The target is a MaoC family dehydratase from Actinomycetota, or possibly one domain of it: MAVRVVDGVQGLRELVGETIGPSDPIEITQQRIDAYADVCGDYQWIHTDPERAADQSPFGKTIAHGNLTLSLVEGIRLTLLEQRGVKMGINYGFEKIRYPAPVPVDSKLIGTVEIASVEDLGGGWWHVVSRFDLRVEGAEKPSCVAESVTRLLADE

The starting binder is a nanobody, numbered sequentially along its chain rather than by an antibody scheme: QVQLQESGGGLVQAGGSLRLSCAASGRTDSIYVTGWFRQAPGTEREFVAAIVWDTGATYYADSVKGRFTISIDKAKNTVYLQMNSLKPEDTAVYYCAALAETDRGEWETYWGQGTQVTVSS

Predicted starting complex, target first:
Amino acid sequence: MAVRVVDGVQGLRELVGETIGPSDPIEITQQRIDAYADVCGDYQWIHTDPERAADQSPFGKTIAHGNLTLSLVEGIRLTLLEQRGVKMGINYGFEKIRYPAPVPVDSKLIGTVEIASVEDLGGGWWHVVSRFDLRVEGAEKPSCVAESVTRLLADE
Amino acid sequence: QVQLQESGGGLVQAGGSLRLSCAASGRTDSIYVTGWFRQAPGTEREFVAAIVWDTGATYYADSVKGRFTISIDKAKNTVYLQMNSLKPEDTAVYYCAALAETDRGEWETYWGQGTQVTVSS
Repeated sequence: MAVRVVDGVQGLRELVGETIGPSDPIEITQQRIDAYADVCGDYQWIHTDPERAADQSPFGKTIAHGNLTLSLVEGIRLTLLEQRGVKMGINYGFEKIRYPAPVPVDSKLIGTVEIASVEDLGGGWWHVVSRFDLRVEGAEKPSCVAESVTRLLADE
Repeated sequence: QVQLQESGGGLVQAGGSLRLSCAASGRTDSIYVTGWFRQAPGTEREFVAAIVWDTGATYYADSVKGRFTISIDKAKNTVYLQMNSLKPEDTAVYYCAALAETDRGEWETYWGQGTQVTVSS
């Protein structure tokens, strides 16, 4: 998958409204879910107990933590966009996060990103909102919708 | 707590249709997803279909995909399983199950009592 090269903050402004992607599929294995449980401390049976999930989960298998799916947005961005012409970027937060559909274990996630807005803050700083859509391959509904906020210091 | 009541089972000829209902009561605003399972004598309980309450996202076992449709009427707190093109191997007790968050923030599954579906040749 070829990376879209973005030249300076002006290049980002030119992308506003354009959907970039899809990413290569990301497989959500039980090993990945268990590793995320170790990171975040959420060991609830719906995520980490395959035997109980097979018996008692309405999905018949474990599901990923919603925040695990959210955590993939930066990695997906890095595979889709190469930002040039900036001195630094700060992960400032999120405007909106939603988890419309769970991700059953062994699903493959597909991601896209759209630059929703690019706002001049002055002093060379810019406020960039990027909208991510992550979904199980072939699904009609996303598993995560996130509006990620990055503040960029332009190189100029 | 969540209570579930299934209905709509019965005897049907192969190729026929049935619609199962799963009516929820109690703390229904805590329900995340409702699913259907089935179990025939001498077999393990198997997943059939599930639907997310908030969004309507659906999931199906391969053995029923294209024949069964799960849906929800949020106003009635009821999940339906429309079963078309029924086969003798669909014969089982069908259970609905709801995954809901307790008032202590823990996830629990609540089960109905089951409804018998019998598909004759």

The site on the target includes a helical patch at Trp45 and Ile46, a polar helical stretch carrying Arg52, Asp55 and Gln56, and two loops, one running from Ser57 to Gly60 and one from Pro100 to Pro104, with Lys141 nearby. The binder's CDR3 faces the helices, its CDR2 reaches the second loop, and CDR1 and framework residues gather around the target's Pro58 and Phe59.

All structures and outcomes here are computed, with effects judged at the modelled interface, and none is measured. Each variant is made from and compared with the baseline, the best design up to that point.

Is T34V+G56A predicted to be beneficial, detrimental or neutral? Beneficial, and it becomes the baseline. In the binder's CDR1, Val34 only grazes the target's Pro58, as threonine did. In CDR2, Ala56 is as marginal to the target's Lys141 as glycine was. The contacts therefore do not explain the gain. Swapping a hydroxyl for a methyl and restricting a flexible glycine might steady the binder's loops, but neither edit is tested alone.

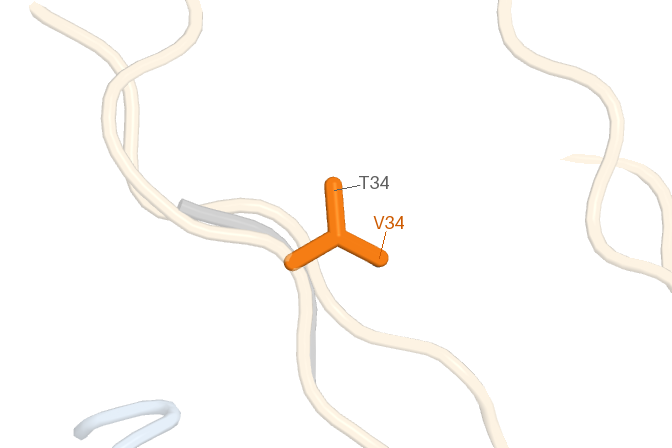
The T34V edit, with no target residue near enough to draw; in the close-ups, old side chains are gray, new ones orange and target residues blue. These views use one predicted model apiece and draw its polar contacts as dashes; the text counts only contacts that most of the models share.

Would A57L+T109E be expected to mature affinity? No, predicted affinity erodes sharply, and the baseline stays. The binder's Ala57, in CDR2, had rested against the target's Ala101 and Lys141, while its Thr109, in CDR3, hydrogen-bonded to the backbone of the target's Gln56. The variant cannot be placed reliably on the target. Leucine may be too bulky, or glutamate may fail to replace threonine's hydroxyl as a hydrogen-bond donor.

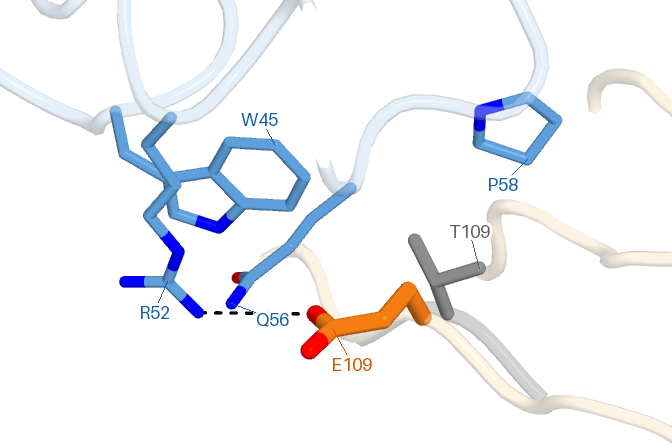
T109E with the target's Trp45, Arg52, Gln56 and Pro58.

Does modelled binding survive G35I+A50G+T55S intact? No, it weakens greatly, leaving no trustworthy complex, and the edits are dropped. Before, the binder's Gly35 in CDR1 skimmed the target's Pro58. In CDR2, Ala50 met the target's Phe59, and Thr55 both touched the target's Pro100 and hydrogen-bonded to its backbone. Serine keeps that hydroxyl, and it and glycine each remove only a methyl. Isoleucine adds a branched side chain where there was none, so crowding is a plausible but unproven cause.

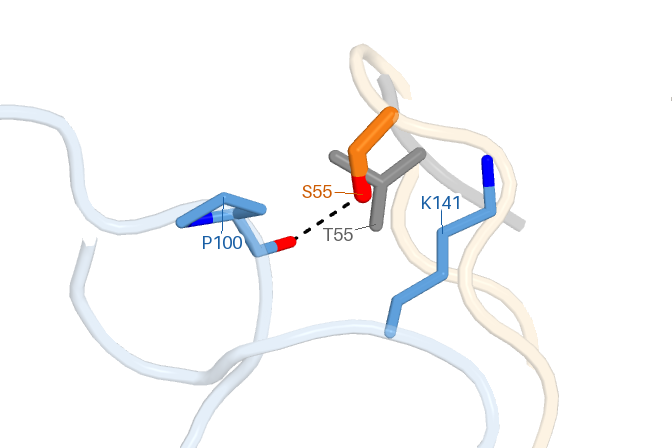
T55S beside the target's Pro100 and Lys141.

Should we expect L99I to boost binding? No, expect a decline, so leucine stays. The binder's Leu99, in CDR3, lies against the target's Trp45, Ile46 and Pro58. Isoleucine keeps Trp45 and Pro58 but loses Ile46. The two side chains are equally large and similarly greasy, which points to shape: branching nearer the backbone probably fills this hydrophobic patch less well.

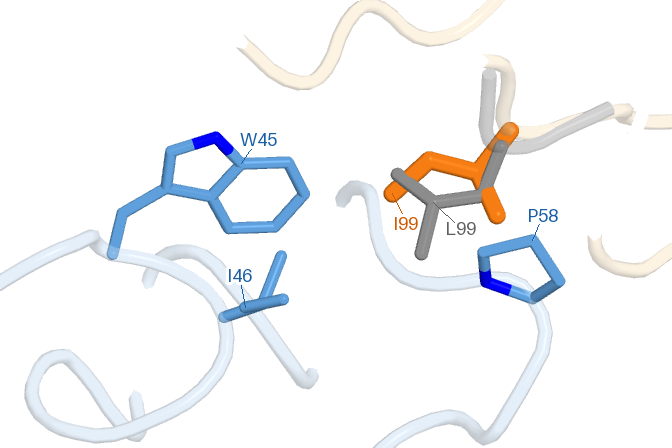
L99I among the target's Trp45, Ile46 and Pro58.

Is Y59G+A97F predicted to render the binder less effective? Yes, far less, with no dependable binding arrangement, and it is set aside. The binder's Tyr59, in CDR2, had spanned the target's Phe59, Pro102 and Pro104 and hydrogen-bonded to the Pro102 backbone. Aromatic rings sit well against prolines, and glycine offers neither ring nor hydroxyl. Meanwhile, the binder's Ala97 in CDR3, which only brushed the target's Pro58, gains a large ring. Lost contact, new crowding or both could be responsible.

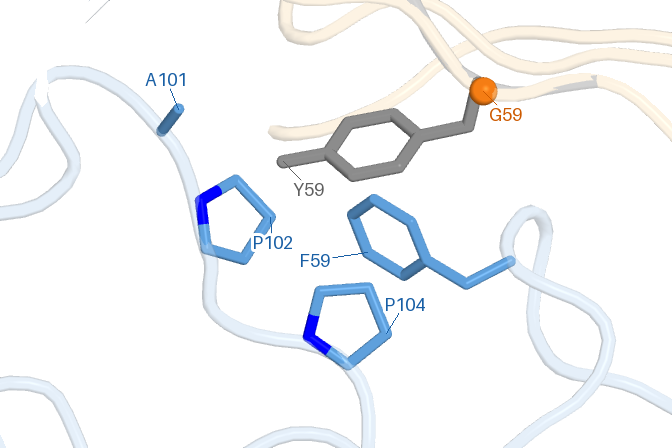
Y59G overlaid on the baseline's pose, with the target's Phe59, Ala101, Pro102 and Pro104.

Which word fits the prediction for L99P: beneficial, detrimental or neutral? Detrimental, severely so, and leucine is kept. No convincing complex emerges, so there are no new contacts to inspect. Proline lacks leucine's reach toward the target's Trp45, Ile46 and Pro58, and it also removes a backbone NH and constrains the chain. It may distort the base of CDR3 as well as underfill the patch.

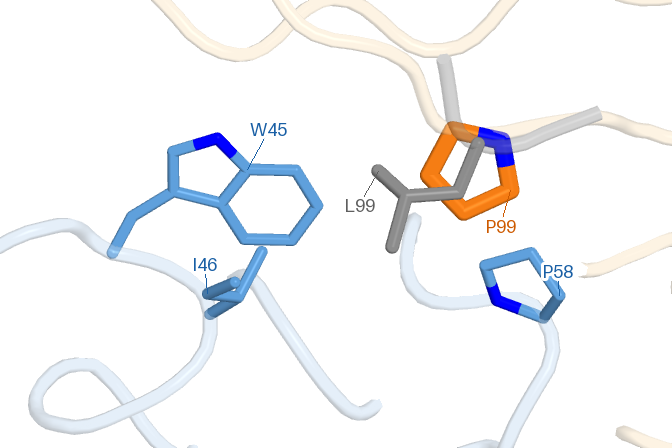
L99P superimposed on the baseline's pose, near the target's Trp45, Ile46 and Pro58.

Would A50Q+Y59V count as affinity-maturing in the prediction? No, modelled affinity falls steeply, and the baseline holds. Both CDR2 positions had touched the target's Phe59, and the variant finds no reliable fit. Glutamine brings a longer, polar side chain to a nonpolar contact. Valine is hydrophobic, but cannot offer tyrosine's breadth or its hydrogen bond to the target's Pro102. The pair does not reveal which matters more.

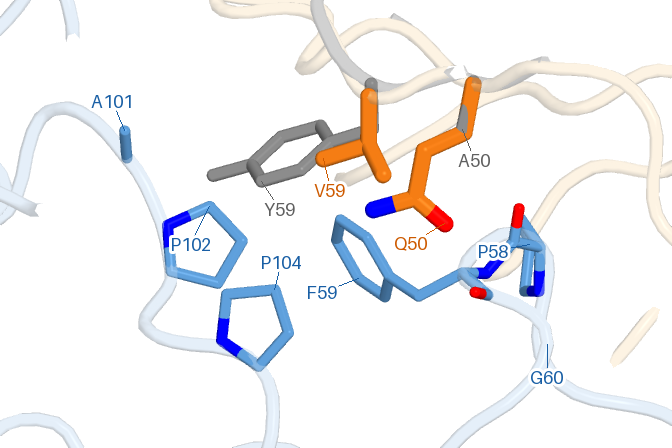
A50Q+Y59V mapped onto the baseline's pose, with target residues including Pro58, Phe59, Pro102 and Pro104.

Does predicted binding come through A57Q intact? No, it weakens, and alanine remains. The binder's Ala57 touched the target's Ala101 and Lys141, whereas glutamine keeps Ala101 alone and gains no hydrogen bond. Together with the earlier variant containing leucine here, this suggests that a small side chain suits the position, though only glutamine is tested by itself.

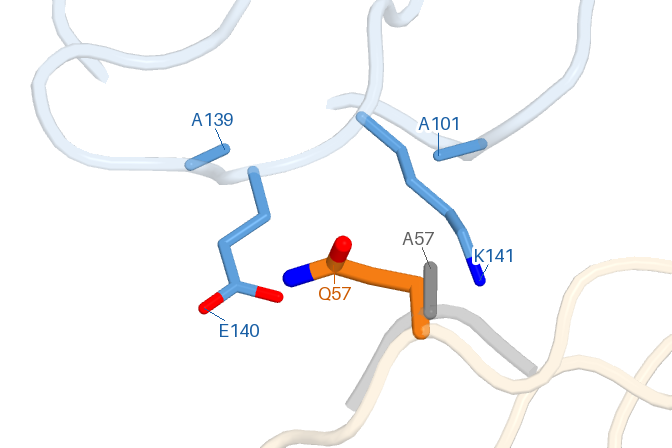
A57Q with the target's Ala101, Ala139, Glu140 and Lys141.

Is a boost in binding to be expected from V52Y+L99D? No, expect a large decline, with the binder's placement left uncertain; neither edit is retained. The binder's Val52, in CDR2, had nestled against the target's Pro102, where tyrosine may be too large. Aspartate at binder position 99 would bring a charge to the target's Trp45, Ile46 and Pro58, and burying an unpaired charge is usually costly. Either could account for the result.

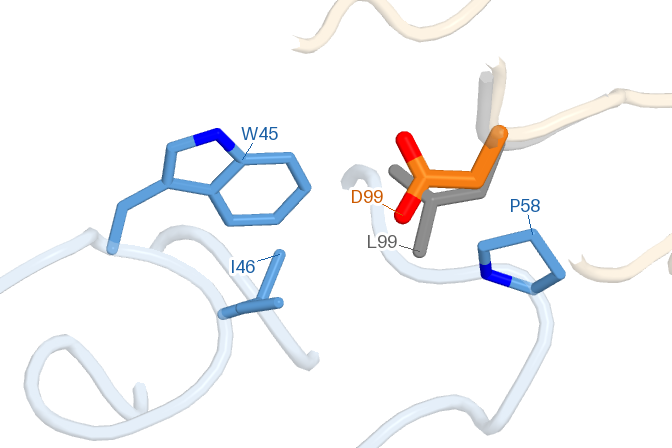
L99D set on the baseline's pose, beside the target's Trp45, Ile46 and Pro58.

Does E101K make the binder less effective in the model? No, more effective, and this variant is the new baseline. Neither glutamate nor lysine at this CDR3 position holds a steady contact with the target, so contacts give no explanation. The target carries more acidic than basic residues, and reversing the binder's charge here might help at a distance. An effect on loop shape is also possible.

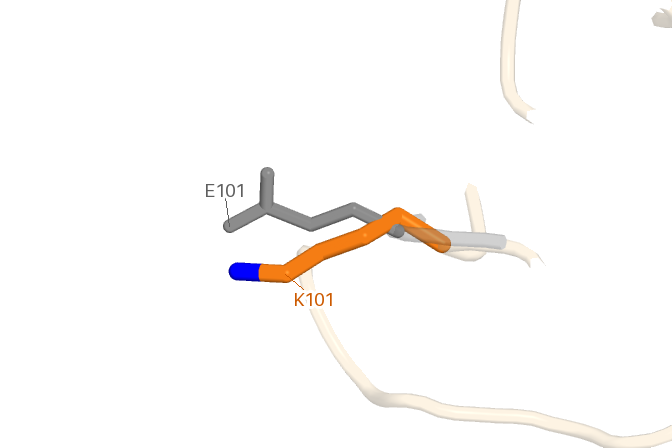
E101K, with no target residue close enough to be shown.

Does Y32M come out as beneficial, detrimental or neutral? Neutral in the prediction, and the baseline is unchanged. The binder's Tyr32, in CDR1, leaned on the target's Pro102. Methionine makes only glancing contact with the target's Phe59, Ile63 and Pro102, and the binder's Val52 also loses its contact with Pro102. That this costs so little suggests an aromatic ring is not essential at binder position 32.

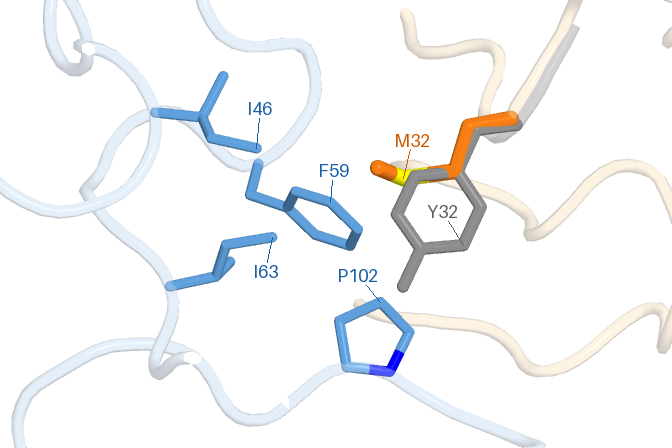
Y32M with the target's Ile46, Phe59, Ile63 and Pro102.

Would Y32W+Y59E+L99T be expected to mature affinity? No, predicted affinity erodes, and the variant is discarded. The binder's Trp32 trades the target's Pro102 for Ile46, Phe59 and Ile63. Its Glu59 still meets the target's Phe59 but gives up Pro102, Pro104 and the backbone hydrogen bond. Its Thr99 keeps the target's Pro58 but loses Trp45 and Ile46. Elsewhere, the binder's Phe37 and Val52 part from the target's Ser57 and Pro102, respectively. Tryptophan's new contacts apparently cannot offset these losses.

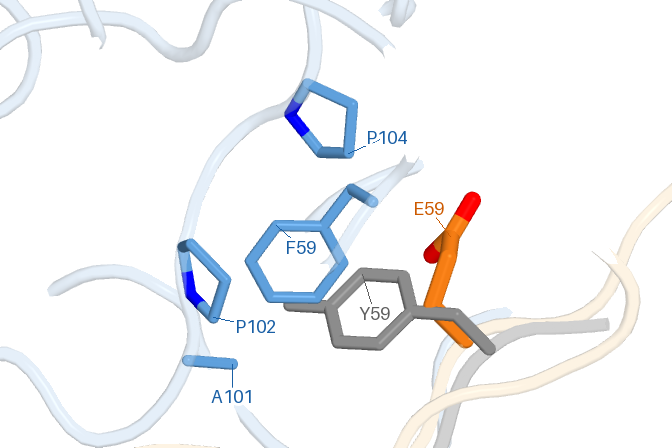
Y59E alongside the target's Phe59, Ala101, Pro102 and Pro104.

Does computed binding survive V33A intact? Yes, and it improves, so the edit joins the baseline. Alanine at this CDR1 position keeps valine's contacts with the target's Pro58 and Phe59, while the binder's Tyr32 and Val52 now reach that phenylalanine too. The smaller side chain probably lets its neighbours close in around the ring. Removing atoms can thus add contact.

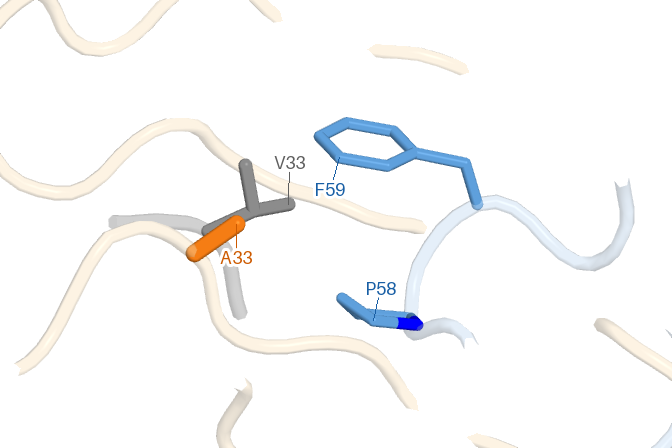
V33A next to the target's Pro58 and Phe59.

Should we expect Y32E+A50G+W107L to boost binding? Yes, a boost is predicted, and all three edits are carried forward. The gain comes despite local losses. The binder's Glu32 has no lasting target contact, where tyrosine met the target's Phe59 and Pro102. Its Gly50 leaves the target's Phe59 and just skirts Pro58. In CDR3, Leu107 gives up tryptophan's hydrogen bond to the target's Gln44 and its packing against Gln44 and Trp45, but keeps the Ile46 contact and the backbone hydrogen bond to Trp45.

The framework contacts also change. The binder's Phe37 gains the target's Asp55 and Gln56 while losing Pro58, and the binder's Trp111 gains Gln56. The binder's Arg45 loses its hydrogen bond to the target's Asp55 backbone, and its Leu99 loses the target's Ile46. Reduced bulk may let the nanobody settle differently, but no single edit can take the credit. A50G also appeared in a variant that fared very poorly, so its effect cannot be read from either combination.

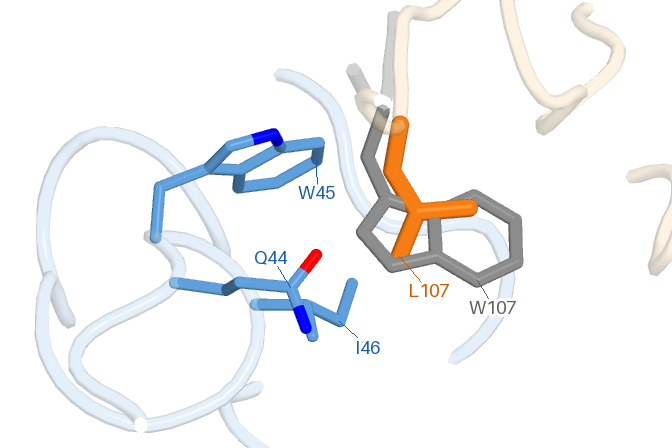
W107L with the target's Gln44, Trp45 and Ile46.

Is V34S+G35A predicted to leave the binder less effective? No, about equally effective, and the baseline stands. In CDR1, Ser34 grazes the target's Pro58 as valine did, and Ala35 turns glycine's faint contact with that proline into a firm one. The binder's Phe37, however, loses the target's Ser57, so gain and loss may cancel.

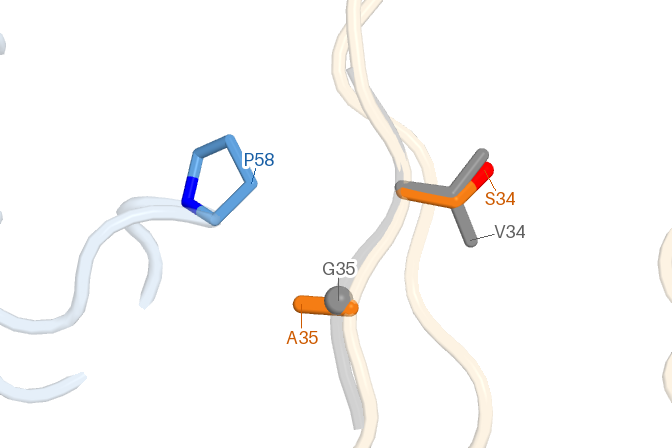
V34S+G35A near the target's Pro58.

Is G35A alone predicted to be beneficial, detrimental or neutral? Neutral, so glycine stays. Again the binder's Ala35 presses against the target's Pro58 while its Phe37 loses the target's Ser57. That exchange therefore belongs to G35A, and V34S seems to matter little. There appears to be room for a methyl at this position, but no net reward for it.

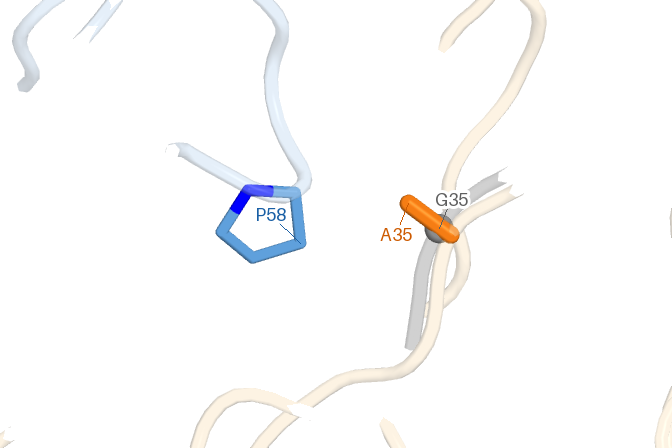
G35A beside the target's Pro58.

The best design overall carries Y32E+V33A+T34V+A50G+G56A+E101K+W107L. It is predicted to bind far better than the start, with a confidently modelled interface.

Its sequence is: QVQLQESGGGLVQAGGSLRLSCAASGRTDSIEAVGWFRQAPGTEREFVAGIVWDTAATYYADSVKGRFTISIDKAKNTVYLQMNSLKPEDTAVYYCAALAKTDRGELETYWGQGTQVTVSS

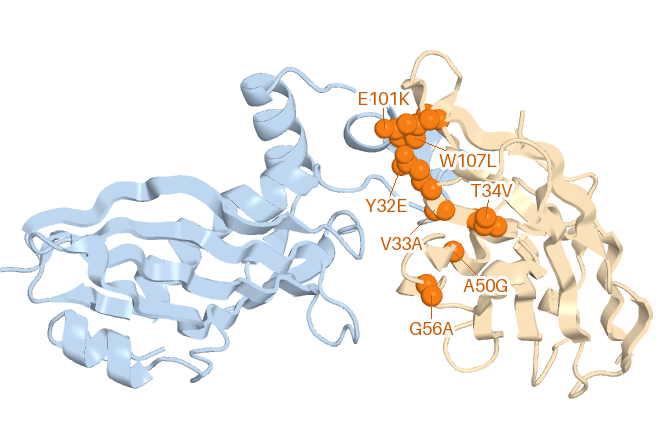
The final complex, with the target pale blue, the binder pale orange and side chains that differ from the start shown as orange spheres.

The predictions favor a close, nonpolar fit around the target's Pro58 and Phe59, supplied by a small Ala33, a compact Val52 and the aromatic Phe47 of the binder. They favor tyrosine at binder position 59, linking the target's Phe59 to Pro102 and Pro104 with a ring and a hydrogen bond, and a small residue at binder position 57 against the target's Ala101. Leucine is preferred at binder position 99, between the target's Trp45 and Pro58. At binder position 107, leucine suffices to cover the target's Ile46 while the backbone bonds to Trp45.

Polar contacts surround this core, though none of the following is tested in isolation. The binder's Arg45 and Glu108 form salt bridges with the target's Asp55 and Arg52, respectively. The binder's Thr55 and Thr109 hydrogen-bond to the target's backbone at Pro100 and Gln56, and its framework Phe37 and Trp111 lie against the target's Gln56. Away from direct contact, lysine is favored over glutamate at binder position 101.

The predictions argue against isoleucine or proline at binder position 99 and glutamine at 57. Less directly, since the edits come in combinations, they argue against polar residues at binder position 99, replacing Tyr59, and adding bulk at 35, 50, 52 or 97 beyond a methyl. On this target, the modelled gains come from smaller side chains and subtle peripheral edits that leave the central contacts largely in place.